The target surface covered by the binder consisted of the exposed face of a helix, together with neighbouring strands and loops. It presented small alanine and threonine side chains among aromatic, aliphatic and acidic ones. The target was an arsenate reductase-related protein from Alicyclobacillus, and the binder was a 66-residue helical minibinder. Every structure and binding effect described here was predicted by computation, not measured.

Target sequence: MYSLYHLYGYRRCSTCRNAQAFLERLGADVSFHDIVEHPPDVATLHTWLEAVGGDIRSLVNTRGEVYRRRGLKEVAWPVDTWLEEMHRDGKLIRRPVLVTPSERVIVGFDEAAYRDAVAEEQAP

Starting binder sequence: QPLQQLPPRERRRVLRYARIIVKYGKDPRYMRRYLRYLAQMGMPRYMRRAVVREARRLRRLARRQQ

The two are predicted to dock like this:
């Protein structure tokens, strides 16, 4: 049976498409989840927050147009507010997010990290 | 099925998610959302049921300790 990787991203994002293609070249079976059309609920975001050591800023898409237009550099929102806003607008979420079959979470596309993750999943 | 009867790797997964649910899930509706996420990730039903039981157990223990 397959070891399924889950890639969360935005279908119009070239980095997300590149990440999926990279994983597929490594032999990974990838299911893509569009975070703009179906924003992750807060429970999902909690699991990602734990995986990045509780650092909410690691999950925020600070390079995005929504972040800049809304002036979000200047806000001091609590974590729960950030997660609720991410659920309302998936463009606020840093992408892609990779969840491996063993449920490792990797935020951002990093080829070396992806190679290491795939190799780790294939180890006996 | 009792948590202690699960293989060690499965038991660790159950404990991990149960702890996350207790840490962040103050509303019972969060339980349903976490279970949806775990199902989407392919966690078998018997393990998801174990997550629920363990999360409820941990919540009861936390209330007794004030």
């Amino acid at each position: 049976m397959y070891s399924l990787y889950h890639l969360y991203g935005y279908r119009r994002c070239s980095t997300c498409r590149n990440a999926q293609a990279f994983l597929e070249r490594l032999g990974a079976d990838v299911s893509f989840h569009d975070i703009v059309e179906h924003p992750p609920d807060v429970a999902t975001l909690h699991t990602w927050l734990e995986a990045v050591g509780g650092d909410i800023r690691s999950l925020v898409n600070t390079r995005g147009e929504v972040y800049r237009r809304r002036g979000l550099k200047e806000v001091a929102w609590p974590v729960d507010t950030w997660l609720e806003e991410m659920h309302r607008d998936g463009k606020l979420i840093r992408r892609p997010v990779l969840v491996t079959p063993s449920e490792r979470v990797i935020v951002g596309f990093d080829e070396a990290a992806y190679r290491d993750a795939v190799a780790e999943e294939q180890a006996p | 099925q009792p948590l202690q009867q699960l293989p060690p790797r499965e038991r660790r997964r159950v404990l991990r998610y149960a702890r996350i649910i207790v840490k962040y899930g103050k509303d019972p509706r969060y339980m349903r959302r976490y279970l949806r996420y775990l199902a989407q990730m392919g966690m078998p039903r018997y393990m998801r049921r174990a997550v629920v039981r363990e999360a409820r157990r941990l919540r009861r223990l936390a209330r007794r300790q004030q």

Each variant introduced one mutation into the working design, the best sequence up to that point, and was compared with it. The starting binder could not be placed on the target with confidence, so its contacts were unknown.

The first variant, Q40K, exchanged the neutral amide of Gln40 in the binder's second helix for a positively charged lysine. Predicted binding was reduced. The variant also lacked a reliable binding mode, leaving no contacts to explain the result, and Gln40 was retained.

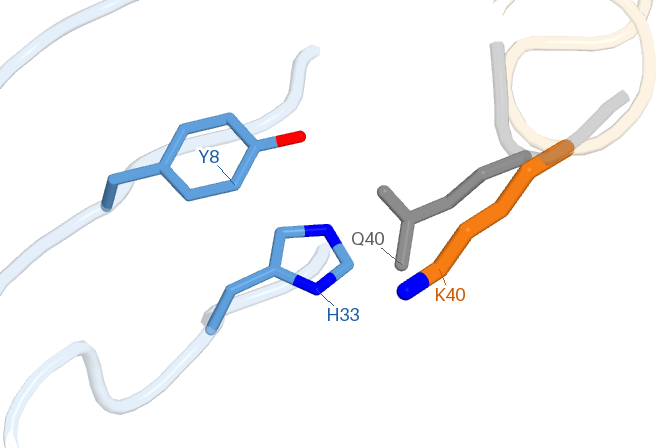
Q40K is shown with the old side chain in gray, the new one in orange and target residues Tyr8 and His33 in blue. Only one of the repeated predictions is pictured each time, with dashes for its possible hydrogen bonds; the text follows the consensus of the predictions, so the two can differ.

R16Y placed an aromatic ring in the binder's first helix instead of Arg16, which had no assignable partners. This variant was expected to be a weaker binder and was set aside. Its position on the target remained uncertain, as did the reason for the decline.

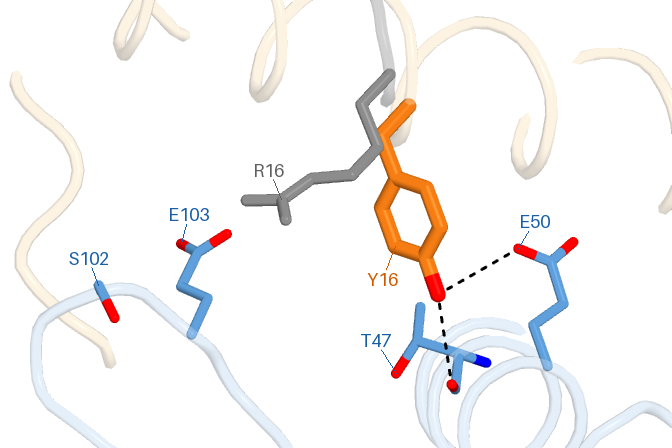
R16Y is shown with target residues Thr47, Glu50, Ser102 and Glu103.

Y24R made the opposite exchange further along that helix, at Tyr24, whose contacts were likewise undefined. The mutation was expected to hurt binding. No dependable arrangement of the complex emerged, and the tyrosine stayed.

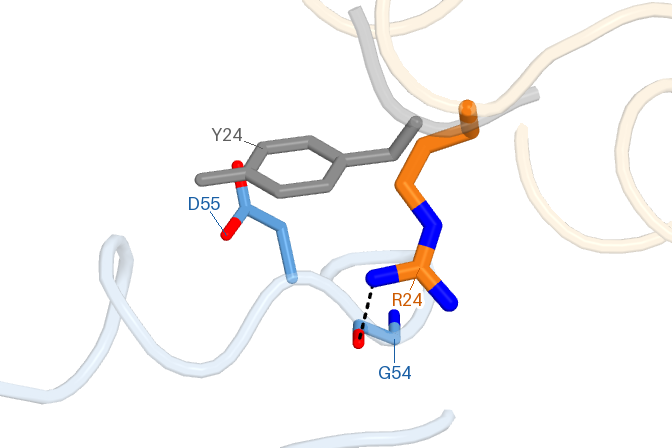
Y24R is shown near target Gly54 and Asp55, with the old binder superimposed on the new pose.

Y37N shortened Tyr37, a second-helix residue of the binder with no known partners yet, to a small polar amide. Predicted binding was again reduced, and the mutation was dropped. Losing aromatic surface may have mattered, but the model was too uncertain to show this.

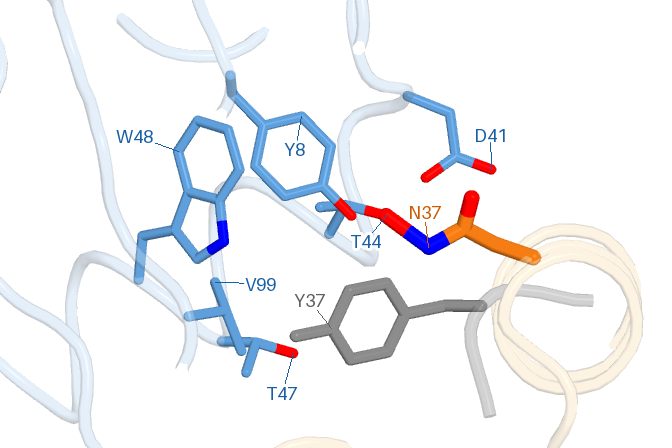
Y37N is shown among target Tyr8, Asp41, Thr44, Thr47, Trp48 and Val99.

R13Y substituted tyrosine for Arg13 in the first helix of the still unplaced binder. The result was expected to be a weaker binder. It too failed to settle on the target, so the starting sequence remained the working design.

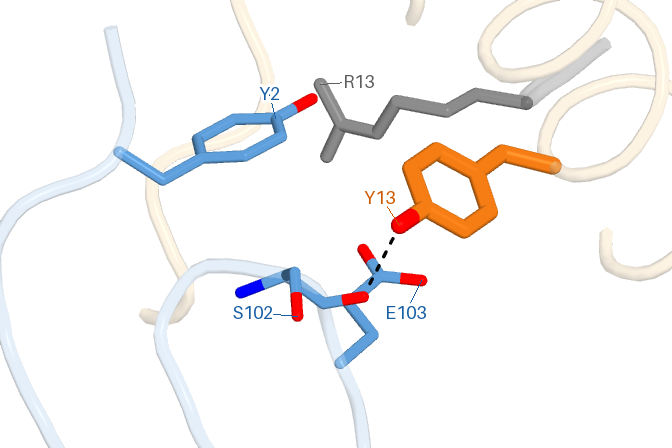
R13Y is shown with target Tyr2, Ser102 and Glu103.

R33A trimmed Arg33 in the binder's second helix, also without defined contacts, to a methyl group. Predicted binding was greatly improved, and this variant became the working design. The binder now adopted a credible position, with its Ala33 just grazing target Asp41, Val42 and Ala43. Because alanine contributed so little contact itself, the gain probably came from removing a long side chain that hindered the approach to the start of the target helix.

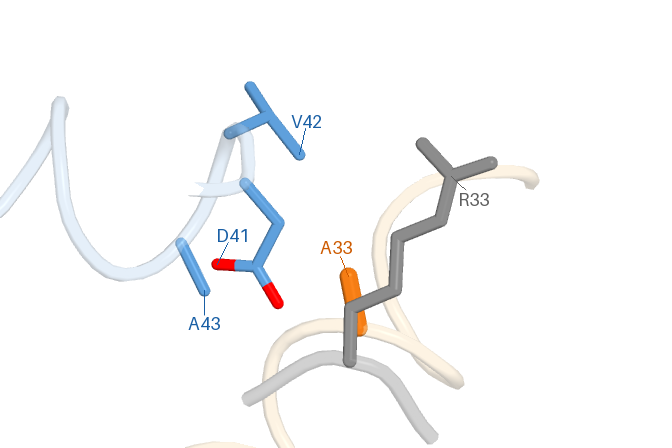
R33A is shown beside target Asp41, Val42 and Ala43.

P28G replaced Pro28, which lay early in the binder's second helix and made no consistent contact with the target. The mutation was expected to help binding and was carried forward. Gly28 had no regular partner either, but binder Met41 gained packing against target His6, while binder Tyr37 lost contact with target Ala43. Exchanging rigid proline for flexible glycine may have let the helix settle differently, affecting the interface from a distance.

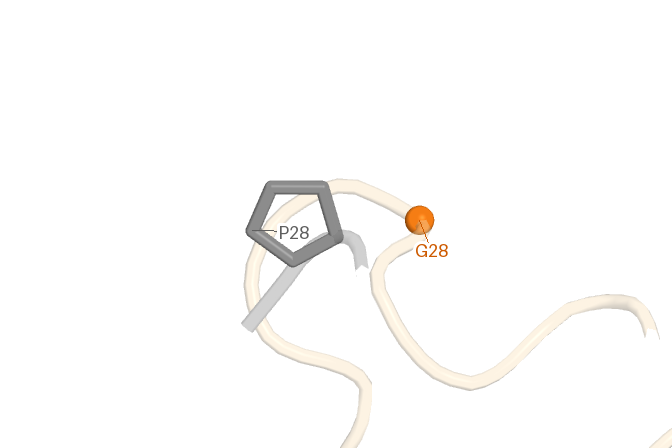
P28G is shown with no target residue close enough to be drawn.

Y34W enlarged the ring of Tyr34 in the binder's second helix, which rested against target Ala43 and His46 and hydrogen-bonded to the histidine. This variant was expected to be a much weaker binder and was discarded. Tryptophan kept both packing partners but bonded to the backbone of target Ala43 instead, and binder Tyr17 lost its packing on target Thr47. The larger ring may have prevented the binder's first helix from seating closely.

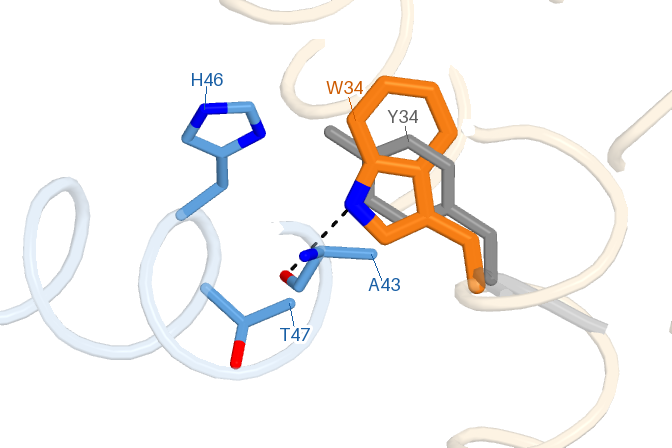
Y34W is shown with target Ala43, His46 and Thr47.

Y30F removed the hydroxyl from binder Tyr30, a second-helix residue lying against target Val42 and His46. Predicted binding was sharply reduced, so tyrosine was kept. The variant could no longer be positioned reliably. This implicated the hydroxyl, although Tyr30 showed no hydrogen bond to the target in the working design, and its contacts did not explain so large an effect.

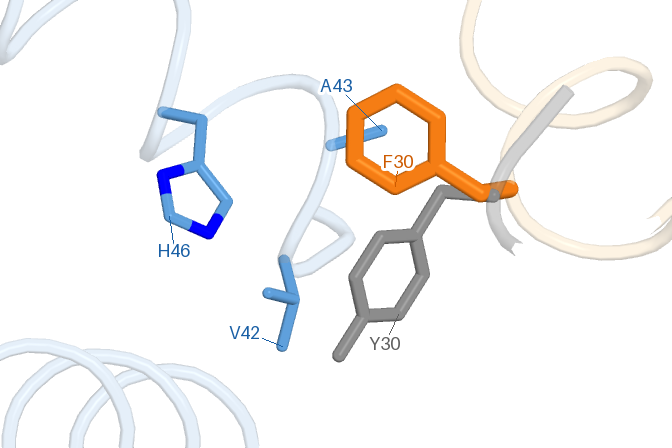
Y30F is shown with target Val42, Ala43 and His46.

R13M put an uncharged chain in place of binder Arg13, which now packed against target Glu103 and formed a salt bridge with it. The mutation was expected to hurt binding and was not adopted. Methionine still touched the glutamate but could not pair with its carboxylate, suggesting that the positive charge supplied something that packing alone did not.

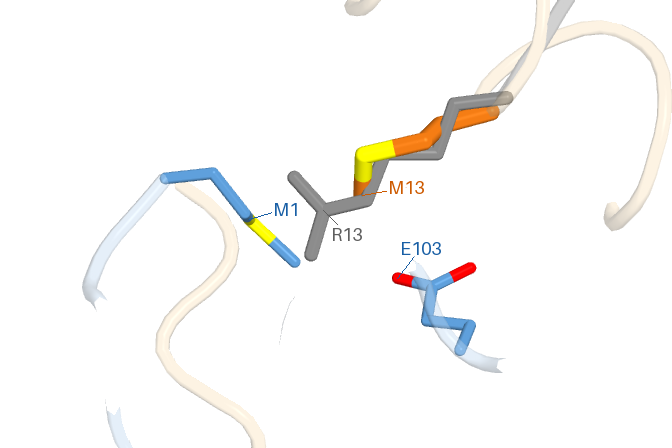
R13M is shown with target Met1 and Glu103.

Y24L introduced an aliphatic side chain at binder Tyr24, whose ring lay against target His46, Leu49 and Glu50 and which hydrogen-bonded to that glutamate. The leucine variant was expected to be a far weaker binder, and the working design was left as it was. A well-defined complex was no longer obtained. Shorter and wholly nonpolar, leucine was probably a poor match for this partly acidic patch.

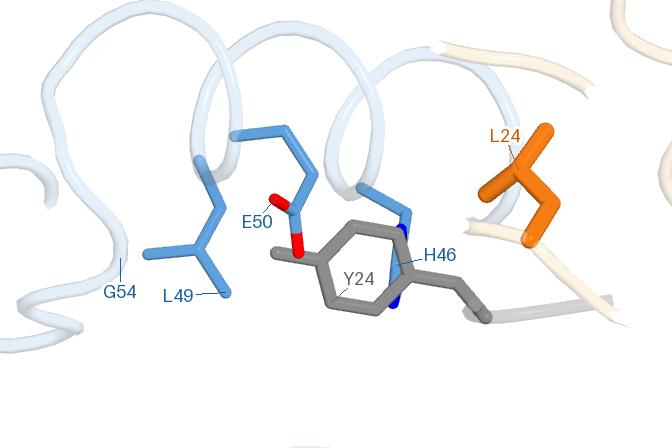
Y24L is shown with target His46, Leu49, Glu50 and Gly54.

A33R restored the original arginine at binder Ala33, which lightly brushed target Asp41 and Ala43. Predicted binding was greatly reduced, and alanine stayed. The arginine only skimmed target Asp41, forming no salt bridge despite the opposite charges. Binder Tyr30 and Tyr34 gained contacts with the target helix, but binder Tyr17, Tyr24 and Lys26 lost interactions with target Thr47, Leu49 and Asp80, respectively. This supported the inference that a long side chain here shifted the binder unfavorably.

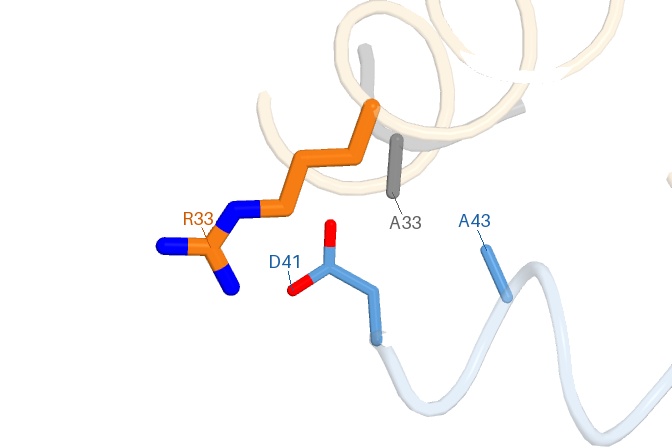
A33R is shown beside target Asp41 and Ala43.

Y34R placed a long cationic chain where binder Tyr34 had contacted target Ala43 and His46. The mutation was expected to hurt binding severely and was rejected. Arginine packed against target Ala43 and hydrogen-bonded to its backbone and to target Thr47, and binder Tyr30 also reached that alanine. However, binder Tyr17 and Ile20 both lost their packing on the threonine, and binder Tyr24 left target Leu49. The new polar bonds apparently did not compensate for the disrupted packing of the first helix.

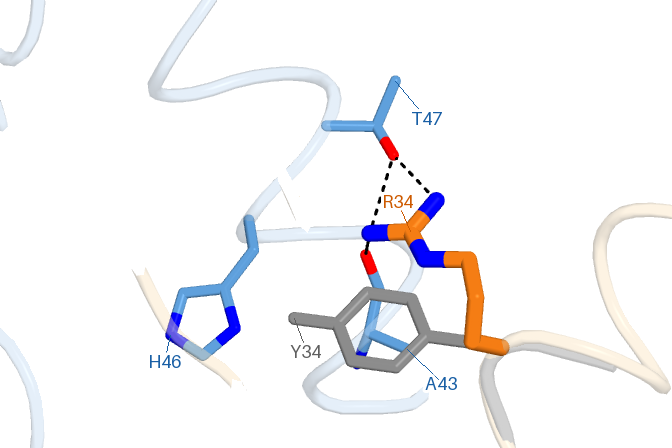
Y34R is shown with target Ala43, His46 and Thr47.

Y37A removed the ring of binder Tyr37, which covered target Thr44 and Thr47. Predicted binding was markedly reduced, and the tyrosine was retained. Alanine made only glancing contact with target Ala43 and Thr44, and binder Met41 came away from target His6. A large side chain seemed necessary to reach the threonines, a reading consistent with the earlier result for Y37N.

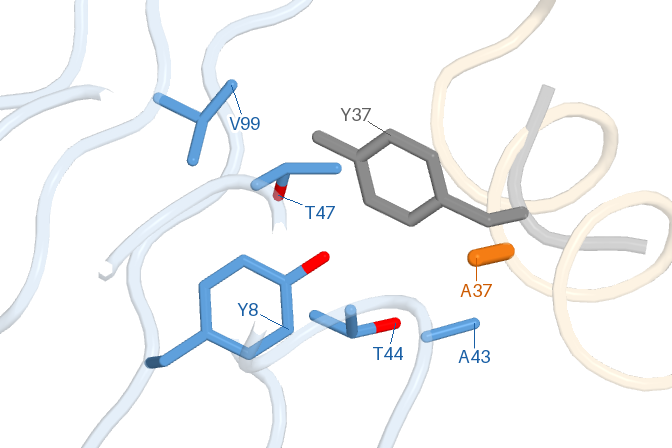
Y37A is shown among target Tyr8, Ala43, Thr44, Thr47 and Val99.

Y24K substituted lysine for binder Tyr24, the partner of target His46, Leu49 and Glu50. Predicted binding was essentially unchanged, and the working design kept its tyrosine. Lysine packed against target His46 and formed a salt bridge with target Asp80, while binder Lys26 lost its own bridge to that residue. Binder Tyr30 and Tyr34 stopped packing on the histidine, whereas binder Tyr34, Tyr37 and Met41 gained contacts with target Thr47, Trp48 and Val99, respectively. Gains and losses appeared to cancel. Arginine had fared worse at this position, but in the starting sequence, so the two cations were not directly comparable.

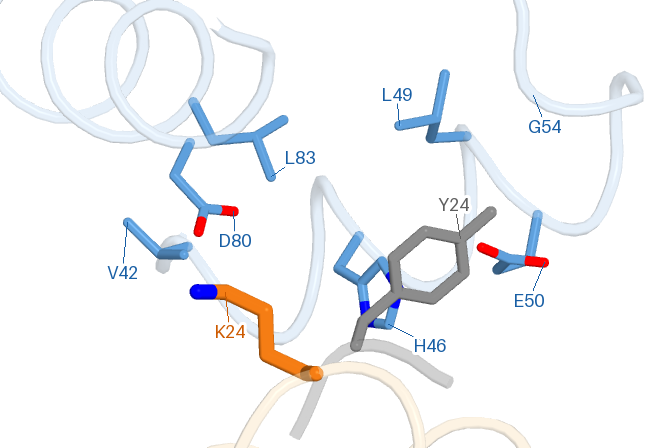
Y24K is shown with nearby target residues including His46, Leu49, Glu50 and Asp80.

Y34M exchanged binder Tyr34, with its packing on target Ala43 and His46 and its hydrogen bond to the latter, for a flexible thioether chain. This variant was expected to be a much stronger binder and became the working design. Methionine packed against target Ala43 and Thr47. Binder Tyr30 now hydrogen-bonded to the histidine and touched the alanine, and binder Ala33 settled against target Asp41. Binder Arg13 and Tyr24 gave up packing on target Glu103 and Leu49, respectively, and binder Lys26 lost its salt bridge with target Asp80. Unlike tryptophan and arginine, methionine left binder Tyr17 in place on target Thr47, so it probably fitted between the helices without displacing its neighbours.

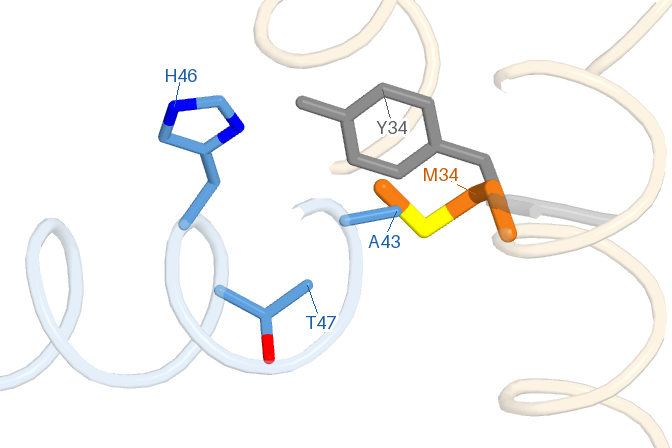
Y34M is shown with target Ala43, His46 and Thr47.

The best design overall was P28G+R33A+Y34M. Its interface was modelled with confidence, and its predicted binding was greatly improved over that of the starting sequence.

Final binder sequence: QPLQQLPPRERRRVLRYARIIVKYGKDGRYMRAMLRYLAQMGMPRYMRRAVVREARRLRRLARRQQ

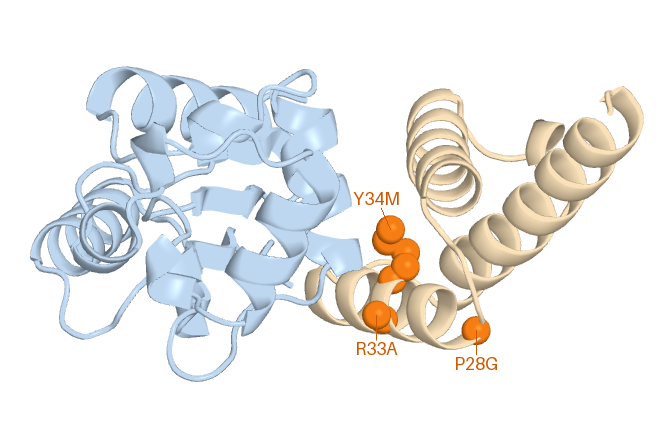
The final complex is shown with the target in pale blue, the binder in pale orange and the side chains that differ from the start as orange spheres.

Taken together, the predictions favored a binder that surrounded target Thr47 with nonpolar and aromatic surface, supplied by binder Tyr17, Ile20, Met34 and Tyr37. They favored small alanine over arginine at binder position 33, flexible methionine at 34, a large ring at 37, and glycine over proline at 28, outside the interface. Beside target His46, binder position 30 did better with tyrosine than phenylalanine, while position 24 accepted tyrosine or lysine, both long with polar tips.

Around this centre, binder Arg13, Lys23 and Arg36 paired with target Glu103, Glu50 and Asp41, respectively, although only the first of these charges was tested. On the target's strands, binder Arg16 bonded to the Glu103 backbone, binder Gln40 engaged His6, Tyr8 and His33, and binder Met41 packed against His6, Tyr8 and Val99. The predictions disfavored removing the binder's charge at position 13, stripping the polar tips from 24 or 30, shortening 37, and placing tryptophan or arginine at 34, where new hydrogen bonds came with a loss of packing around target Thr47.